The target is UPF0235 protein A3E88_03555 from Legionellales bacterium RIFCSPHIGHO2_12_FULL_35_11.

Target sequence: MKSDLQLKIYLQPGAKKSEIVGKHGECVKIKVQSQPVDGKANEALINFLSEKFSIAKSSISITAGLKSRFKTICIKNCDEQCGIQIQKILNGEL

Starting nanobody, numbered sequentially along the chain: QVQLVESGGGLVQAGGSLRLSCAASGRTISDYYMGWFRQAPGKEREFVAAIRWDGIIEYYADSVKGRFTISRDNAKNTVYLQMNSLKPEDTAVYYCAAAGRSSNDLRLYGNADYWGQGTQVTVSS

The predicted pose of the binder on its target:
Amino acid sequence: MKSDLQLKIYLQPGAKKSEIVGKHGECVKIKVQSQPVDGKANEALINFLSEKFSIAKSSISITAGLKSRFKTICIKNCDEQCGIQIQKILNGEL
Amino acid sequence: QVQLVESGGGLVQAGGSLRLSCAASGRTISDYYMGWFRQAPGKEREFVAAIRWDGIIEYYADSVKGRFTISRDNAKNTVYLQMNSLKPEDTAVYYCAAAGRSSNDLRLYGNADYWGQGTQVTVSS
Repeated sequence: MKSDLQLKIYLQPGAKKSEIVGKHGECVKIKVQSQPVDGKANEALINFLSEKFSIAKSSISITAGLKSRFKTICIKNCDEQCGIQIQKILNGEL
Repeated sequence: QVQLVESGGGLVQAGGSLRLSCAASGRTISDYYMGWFRQAPGKEREFVAAIRWDGIIEYYADSVKGRFTISRDNAKNTVYLQMNSLKPEDTAVYYCAAAGRSSNDLRLYGNADYWGQGTQVTVSS
């Protein structure tokens, strides 16, 4: 069964290291190593999520908040194993 | 023990909108994955959408993505399904479901601990 996973992010650019830092309200707070410009911060976020969750960059899109720190991320075609893996990683970080 | 009661169903024209509610009692839903499933006559029950206990993750079936939004209000012990751009194919009985945090199935498929009685949604062409 195919499903899309949506994840709510609060993004902070300009960090020395990209990392999940916890919750920010109803979002996952993520710091990224990038200059604080929308295009670069967004690219760094996608790269970080791809590496962190072991998923293809092409499966990740920002569906809301392109110019906002509050973003909605869609991970397309997230099968059962993908969803379990992402949930386990987030449960460990949050 | 959790009791789930759905409401908000009804008859609507194609292209219209409905908002379903699932009121929970017995326990707070703040520790539960909540989800919506639907079953059309002669078909198997299918996953529609699910939301993590803290609202950070939402899941949507391909057939409803971009049109349906799941949300939760833990203070009101209630889960919602906002259904927009409704199609005749969305006609079904919609069920609310709950599963505890120990579930590995984010879509609640086959592993829900509690189910509601269902609410009918009928979309006419």

All structures and changes in binding described here come from prediction, not measurement.

## Design 1: positions 54, 103 and 106

Changing the nanobody's aspartate 54 to tyrosine, serine 103 to leucine and leucine 106 to valine is predicted to diminish binding sharply. No reliable complex emerges. Tyrosine cannot reproduce the CDR2 salt bridge from Asp54 to target Lys23, although any of the edits could be responsible. The starting nanobody remains the baseline.

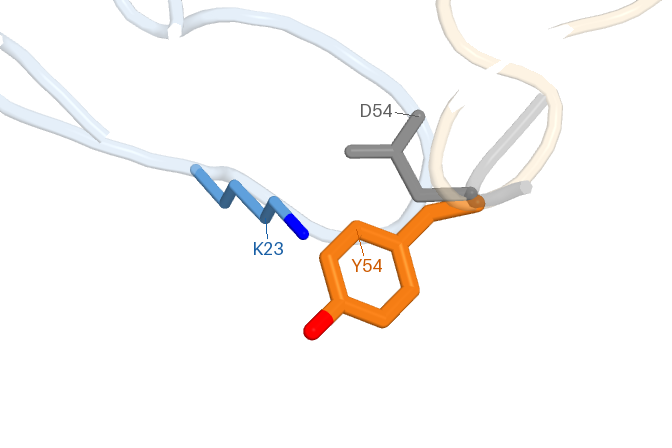
Aspartate 54 to tyrosine, overlaid on the baseline pose near target Lys23, with the old side chain gray, the new one orange and target residues blue. Throughout, dashed lines are the polar contacts of just the one model drawn; a bond that most other predictions lack is treated as absent in the text.

## Design 2: position 106

With leucine 106 to phenylalanine in CDR3, predicted binding is essentially unchanged. Leucine rests against Gly83 and Gln87 of the target helix, whereas the ring finds no lasting partner. A new hydrogen bond from nanobody Arg107 to the backbone of target Asp79 may compensate. The edit is not kept.

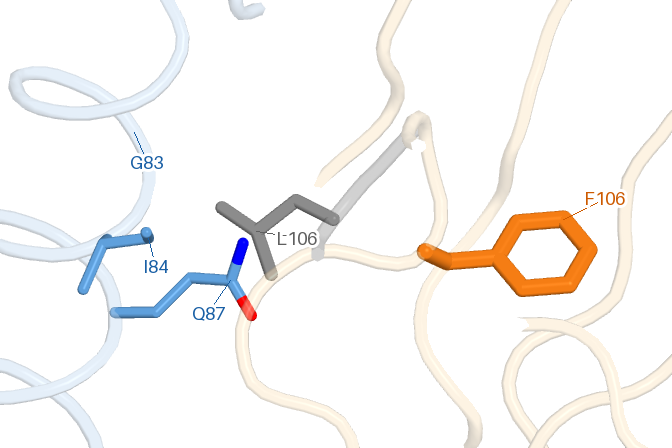
Leucine 106 to phenylalanine, near target Gly83, Ile84 and Gln87.

## Design 3: positions 57, 59 and 104

Isoleucine 57 to valine, tyrosine 59 to serine and asparagine 104 to tyrosine together bring a large predicted loss and are discarded. The binding mode becomes uncertain. In the baseline, Ile57 and Tyr59 both cover target Leu5, so shrinking them together may expose this hydrophobic strand residue, though the bulkier residue at 104 could also interfere.

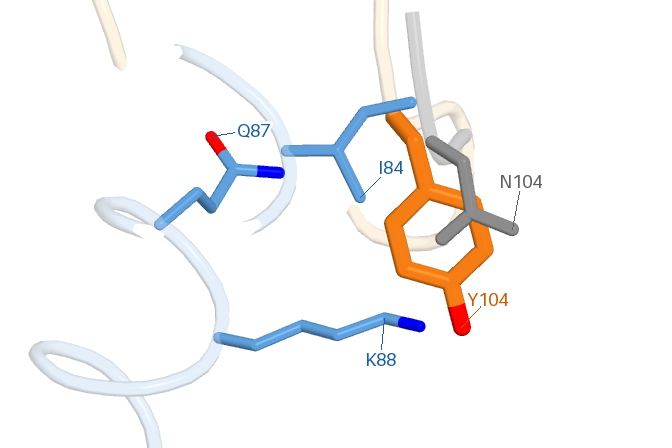
Asparagine 104 to tyrosine, overlaid on the baseline pose near target Ile84, Gln87 and Lys88.

## Design 4: position 104

Asparagine 104 to leucine is predicted to strengthen binding. The polar asparagine only grazes target Ile84, while leucine settles against both Ile84 and Lys88. These side chains lie one helical turn apart, and isoleucine together with lysine's hydrocarbon stem plausibly offers a good nonpolar seat. The backbone of nanobody Gly55 also gains a hydrogen bond to target Lys8. This design becomes the baseline.

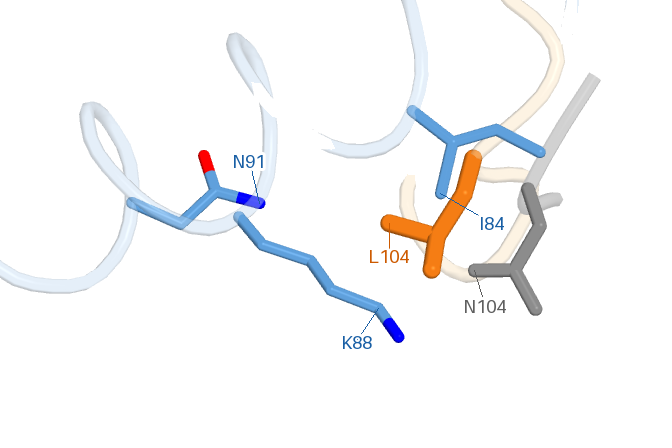
Asparagine 104 to leucine, near target Ile84, Lys88 and Asn91.

## Design 5: positions 33, 58 and 106

Combining tyrosine 33 to glycine, glutamate 58 to glutamine and leucine 106 to phenylalanine leaves predicted binding about level. Glycine gives up the CDR1 contact with target Gln87, which Phe106 still touches. Gln58 loses the salt bridge to target Lys8 but preserves backbone pairing with target Gln6. New hydrogen bonds from nanobody Arg107 to the target backbone at Cys78 and Asp79 may offset these losses. The baseline stands.

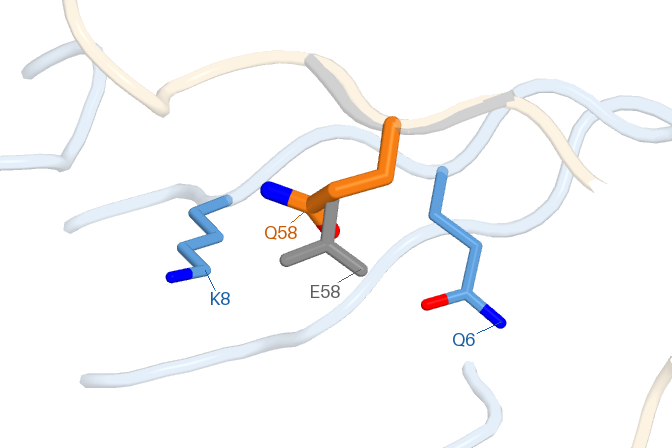
Glutamate 58 to glutamine, near target Gln6 and Lys8.

## Design 6: positions 56, 104 and 106

Predicted binding is greatly reduced by isoleucine 56 to tyrosine, leucine 104 to methionine and leucine 106 to tyrosine. The edits disturb both Ile56, which lies against target Glu26, Cys27 and Val28, and the CDR3 contacts on the helix. Without a dependable model of the complex their effects cannot be separated, and none is retained.

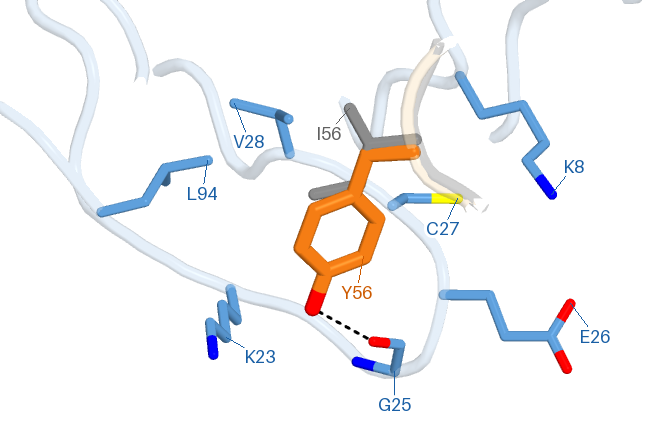
Isoleucine 56 to tyrosine, near target Lys8, Glu26, Cys27 and Val28.

## Design 7: positions 52, 56 and 57

Arginine 52 to asparagine, isoleucine 56 to tyrosine and isoleucine 57 to valine are predicted to weaken binding. The short Asn52 loses arginine's hydrogen bonds to target Gln87 and Asn91, and Val57 keeps target Leu5 but falls short of Leu7 and Leu90. Tyr56 retains backbone pairing with target Lys8 and extends to Leu90 and Leu94, apparently without making up the difference. The baseline is unchanged.

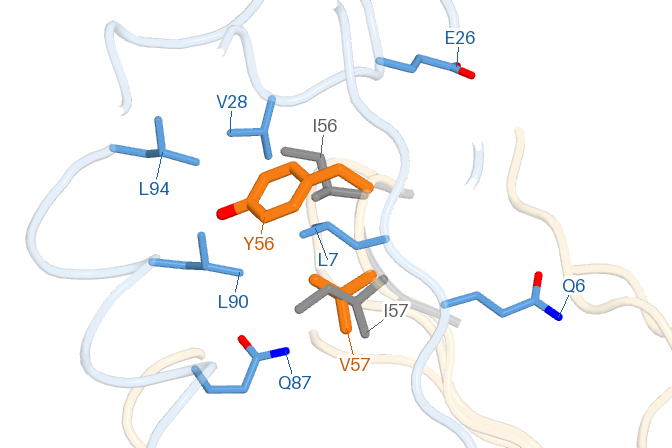
Isoleucine 56 to tyrosine and isoleucine 57 to valine, near target Leu7, Val28, Leu90 and Leu94.

## Design 8: positions 59 and 104

A large predicted loss follows tyrosine 59 to asparagine with leucine 104 to arginine, and the pair is dropped. The placement of the nanobody is unresolved. Polar groups would replace the packing on target Leu5 and Ile84, and arginine would bring positive charge near target Lys88; either effect could be costly.

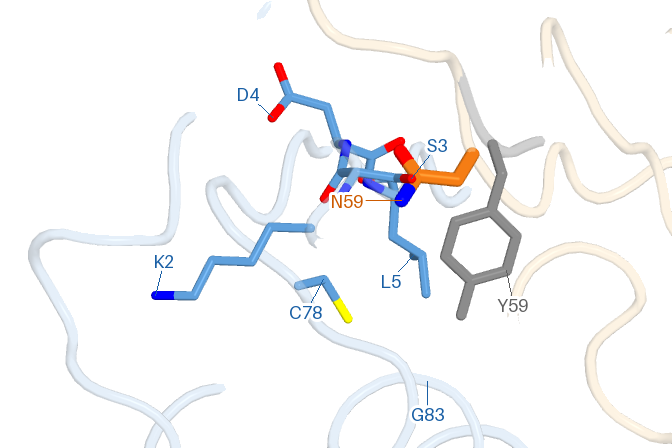
Tyrosine 59 to asparagine, overlaid on the baseline pose near target Ser3, Leu5 and Gly83.

## Design 9: position 52

On its own, arginine 52 to histidine is predicted to diminish binding greatly. Histidine scarcely reaches target Asn91 and makes neither of arginine's hydrogen bonds to the helix. Nanobody Tyr59 picks up a bond to target Gln87, yet the overall result suggests that position 52 needs a long hydrogen-bond donor. Arginine stays.

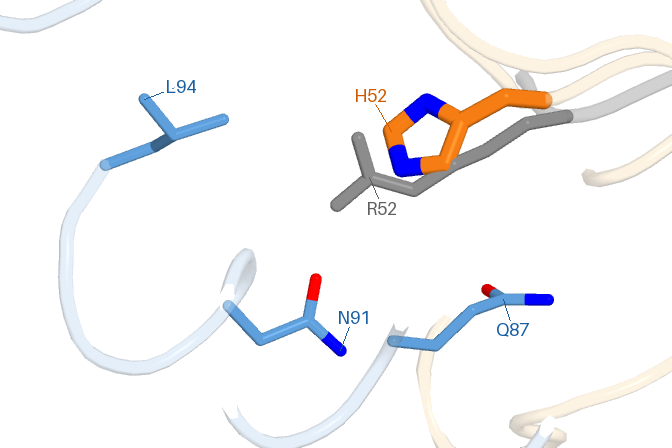
Arginine 52 to histidine, near target Gln87, Asn91 and Leu94.

## Design 10: positions 55 and 56

Glycine 55 to threonine with isoleucine 56 to arginine gives a steep predicted loss. No trustworthy arrangement is found. Both original residues hydrogen-bond to target Lys8 through their backbones; threonine may restrict this part of CDR2, while arginine would put charge near the nonpolar target Val28. Neither edit is adopted.

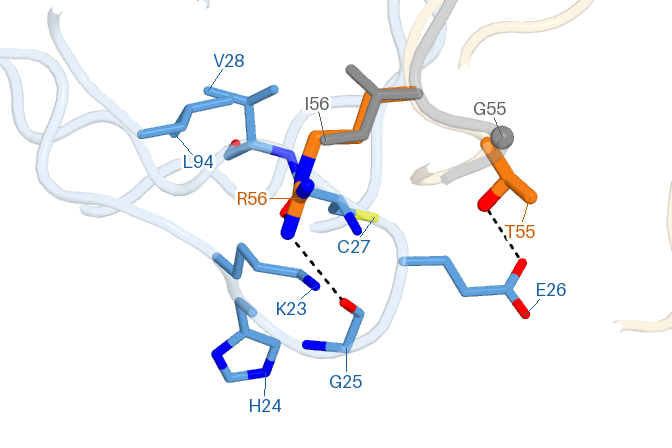
Glycine 55 to threonine and isoleucine 56 to arginine, near target Lys23, Glu26 and Val28.

## Design 11: positions 59, 106 and 108

With tyrosine 59 to phenylalanine, leucine 106 to tyrosine and leucine 108 to phenylalanine, predicted binding is improved. Phe59 still covers target Leu5, so the hydroxyl seems dispensable there. Tyr106 trades packing on target Gln87 for a hydrogen bond to target Ser3, while nanobody Leu104 spreads onto Gln87. Position 108 has no persistent contact before or after. No edit can be credited alone, and all three enter the baseline.

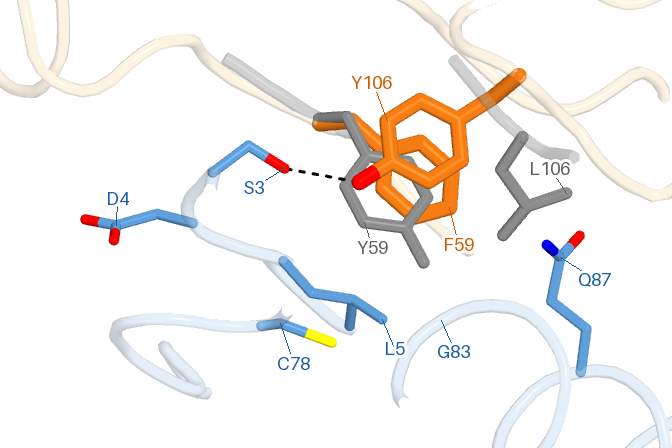
Tyrosine 59 to phenylalanine and leucine 106 to tyrosine, near target Ser3, Leu5 and Gln87.

## Design 12: positions 57 and 59

Isoleucine 57 to valine and phenylalanine 59 to valine make little difference to predicted binding. Both valines touch target Leu5, although Val57 misses Leu7 and Leu90, and nanobody Tyr106 gains a hydrogen bond to target Gln87. Smaller side chains thus seem tolerable here when both remain hydrophobic. The baseline is retained.

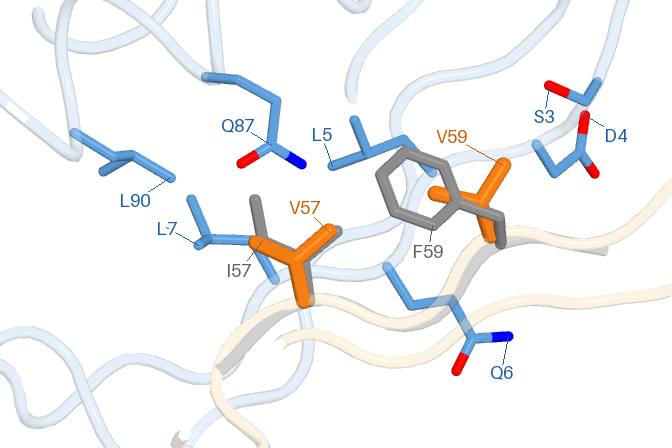
Isoleucine 57 to valine and phenylalanine 59 to valine, near target Leu5, Leu7 and Leu90.

## Design 13: position 57

Isoleucine 57 to tyrosine is predicted to weaken binding severely, leaving no convincing complex. Isoleucine sits among target Leu5, Leu7 and Leu90, where strand meets helix. Since valine is tolerated but tyrosine is not, this hollow probably requires a compact aliphatic side chain. Ile57 is kept.

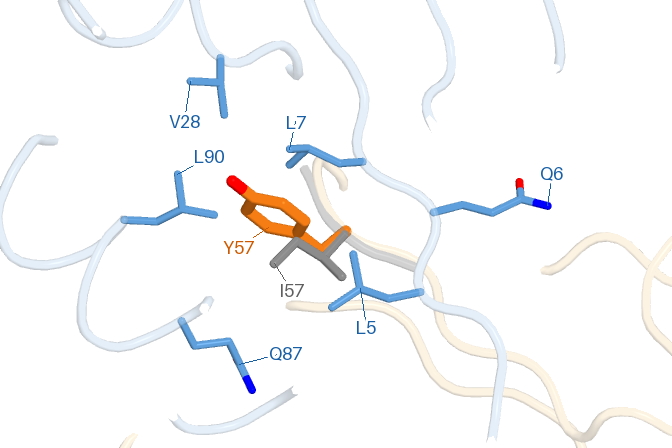
Isoleucine 57 to tyrosine, overlaid on the baseline pose near target Leu5, Leu7 and Leu90.

## Design 14: position 107

Arginine 107 to leucine causes a large predicted loss. Arginine lies against target Met1 and hydrogen-bonds to its backbone, whereas leucine holds no stable contact. Nanobody Phe108 now touches target Met1 and Glu80, but Leu104 leaves target Ile84 and Lys88. The cost may therefore come from a rearrangement of CDR3. The edit is set aside.

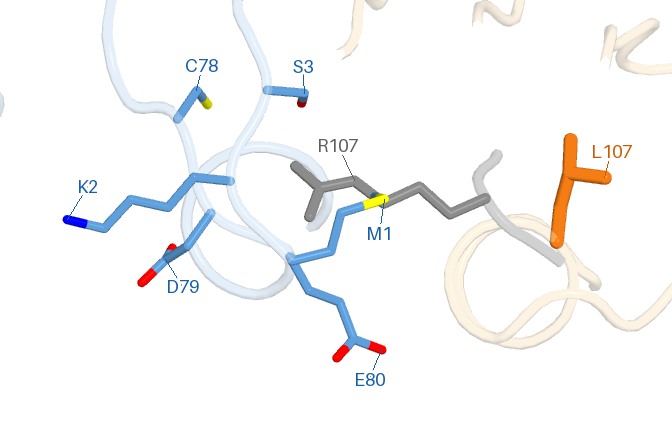
Arginine 107 to leucine, near target Met1, Asp79 and Glu80.

## Design 15: positions 59, 104 and 109

Predicted binding is much reduced by phenylalanine 59 to glutamate, leucine 104 to valine and tyrosine 109 to methionine. The geometry is too uncertain to assign a cause. Glutamate would place charge against target Leu5, valine has less reach along the helix, and methionine cannot replace tyrosine's hydrogen bond to target Glu80. The baseline holds.

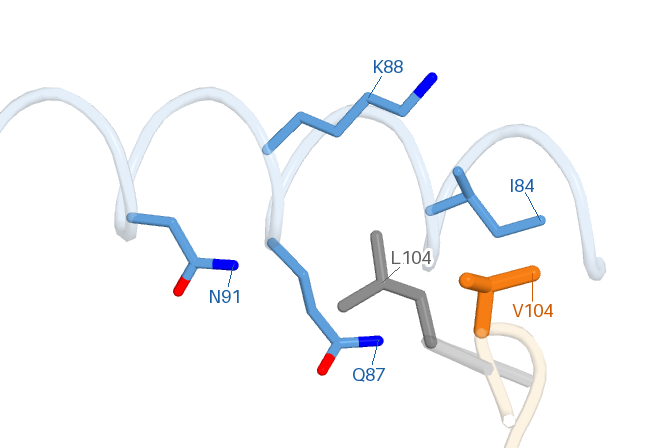
Leucine 104 to valine, overlaid on the baseline pose near target Ile84, Gln87 and Lys88.

## Design 16: positions 33 and 107

Tyrosine 33 to asparagine with arginine 107 to isoleucine is predicted to boost binding substantially. Asn33 relinquishes target Gln87, and nanobody Phe59 now contacts Gly83 and Gln87, perhaps using the vacated room. Ile107 loses the hydrogen bond but stays against target Met1, while nanobody Asp105 gains packing on target Ile84. Given leucine's result at 107, hydrophobicity alone cannot explain the gain; side-chain shape or the edit at 33 may matter. Both edits join the baseline.

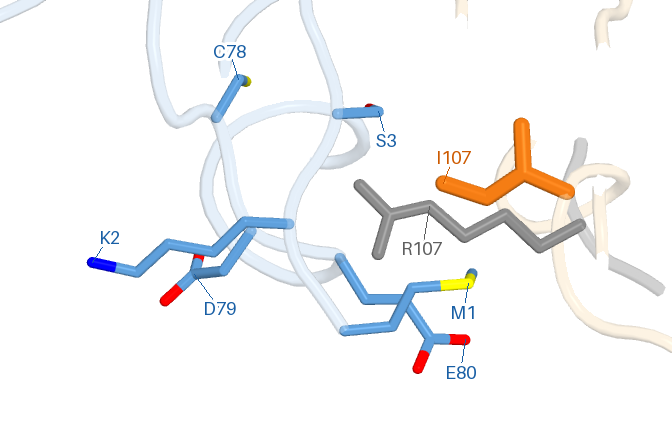
Arginine 107 to isoleucine, near target Met1, Ser3 and Glu80.

## Design 17: positions 52, 104 and 107

Arginine 52 to asparagine, leucine 104 to isoleucine and isoleucine 107 to tyrosine produce a large predicted loss and are not carried forward. Ile104 preserves leucine's helix contacts, making it the least likely cause. Asn52 loses the bond to target Asn91, and Tyr107 leaves target Met1 to hydrogen-bond with Gln87, which nanobody Tyr106 no longer does.

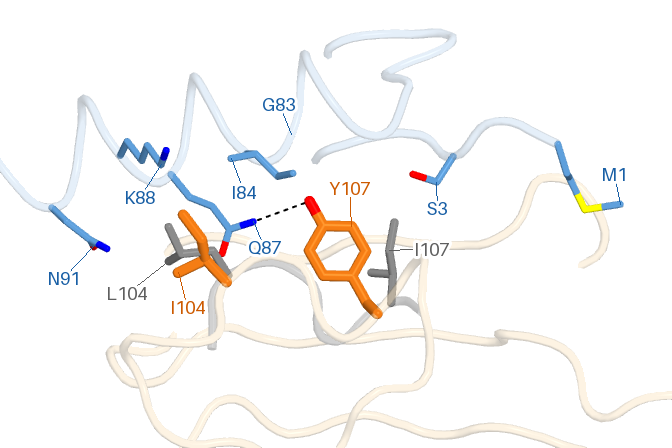
Leucine 104 to isoleucine and isoleucine 107 to tyrosine, near target Met1, Ile84, Gln87 and Lys88.

## Design 18: position 106

Tyrosine 106 to histidine is predicted to diminish binding steeply, with no well-defined complex. In this baseline, tyrosine both lies against target Gln87 and hydrogen-bonds to it. The shorter, more polar histidine may be unable to do either well, so tyrosine remains.

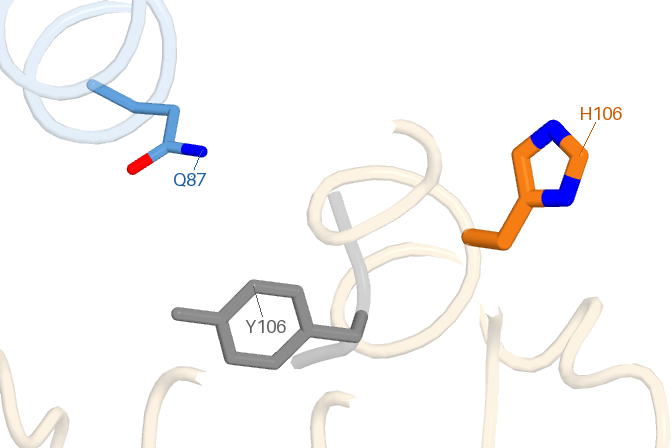
Tyrosine 106 to histidine, beside target Gln87.

## Design 19: positions 56 and 107

After isoleucine 56 to proline and isoleucine 107 to phenylalanine, predicted binding is greatly reduced. The nanobody cannot be placed with confidence. Proline lacks an amide hydrogen and constrains the chain, which could disrupt backbone pairing with target Lys8, although the ring at 107 may also contribute. Neither edit is kept.

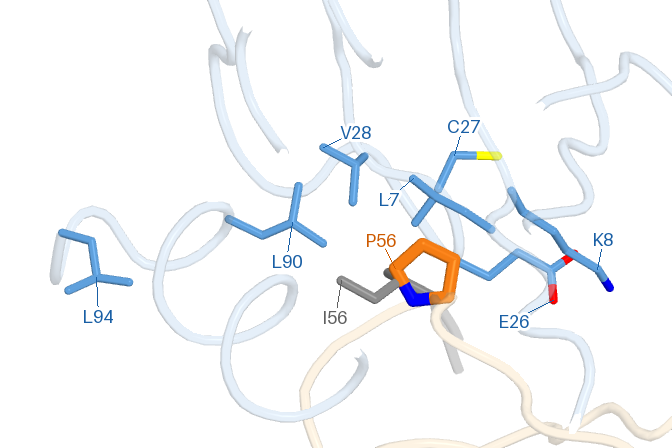
Isoleucine 56 to proline, near target Lys8, Cys27 and Val28.

## What the predictions favor

Design 16 is the best overall, with a confidently modelled interface and predicted binding far stronger than at the start. It carries the new residues Asn33, Phe59, Leu104, Tyr106, Ile107 and Phe108.

Final sequence: QVQLVESGGGLVQAGGSLRLSCAASGRTISDYNMGWFRQAPGKEREFVAAIRWDGIIEFYADSVKGRFTISRDNAKNTVYLQMNSLKPEDTAVYYCAAAGRSSLDYIFYGNADYWGQGTQVTVSS

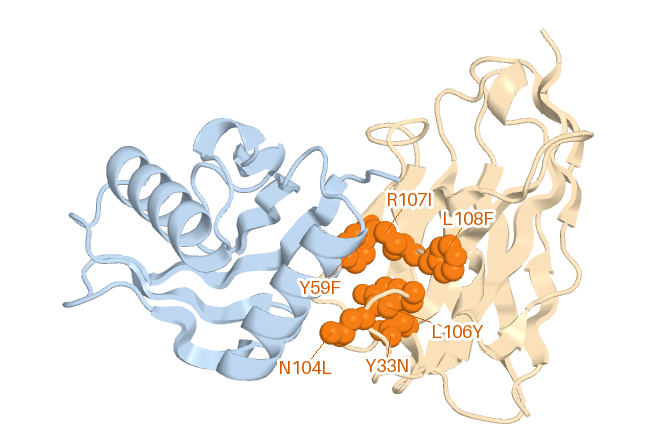
The final complex, with the target pale blue, the nanobody pale orange and side chains that differ from the start as orange spheres.

The predictions favor a nanobody that grips a target strand and the neighboring helix together. Its Ile56, Glu58 and Tyr60 pair backbone to backbone with target Lys8, Gln6 and Asp4. Salt bridges from nanobody Asp54, Glu58 and Lys65 reach target Lys23, Lys8 and Asp4, though the one from Glu58 appears expendable. Nanobody position 57 suits a compact aliphatic residue among target Leu5, Leu7 and Leu90, and position 59 a hydrophobic one over Leu5.

Facing the helix, the favored nanobody residues are a long donor, Arg52, for target Asn91; an aliphatic Leu104 across target Ile84, Gln87 and Lys88; and Tyr106 at target Gln87. Ile107 against target Met1 is favored in combination with Asn33.

The clearest things to avoid, from single edits, are histidine at nanobody positions 52 or 106, tyrosine at 57 and leucine at 107. Combined edits also argue, less firmly, against small polar or charged residues at 59, arginine at 104 and replacing Gly55 or Ile56.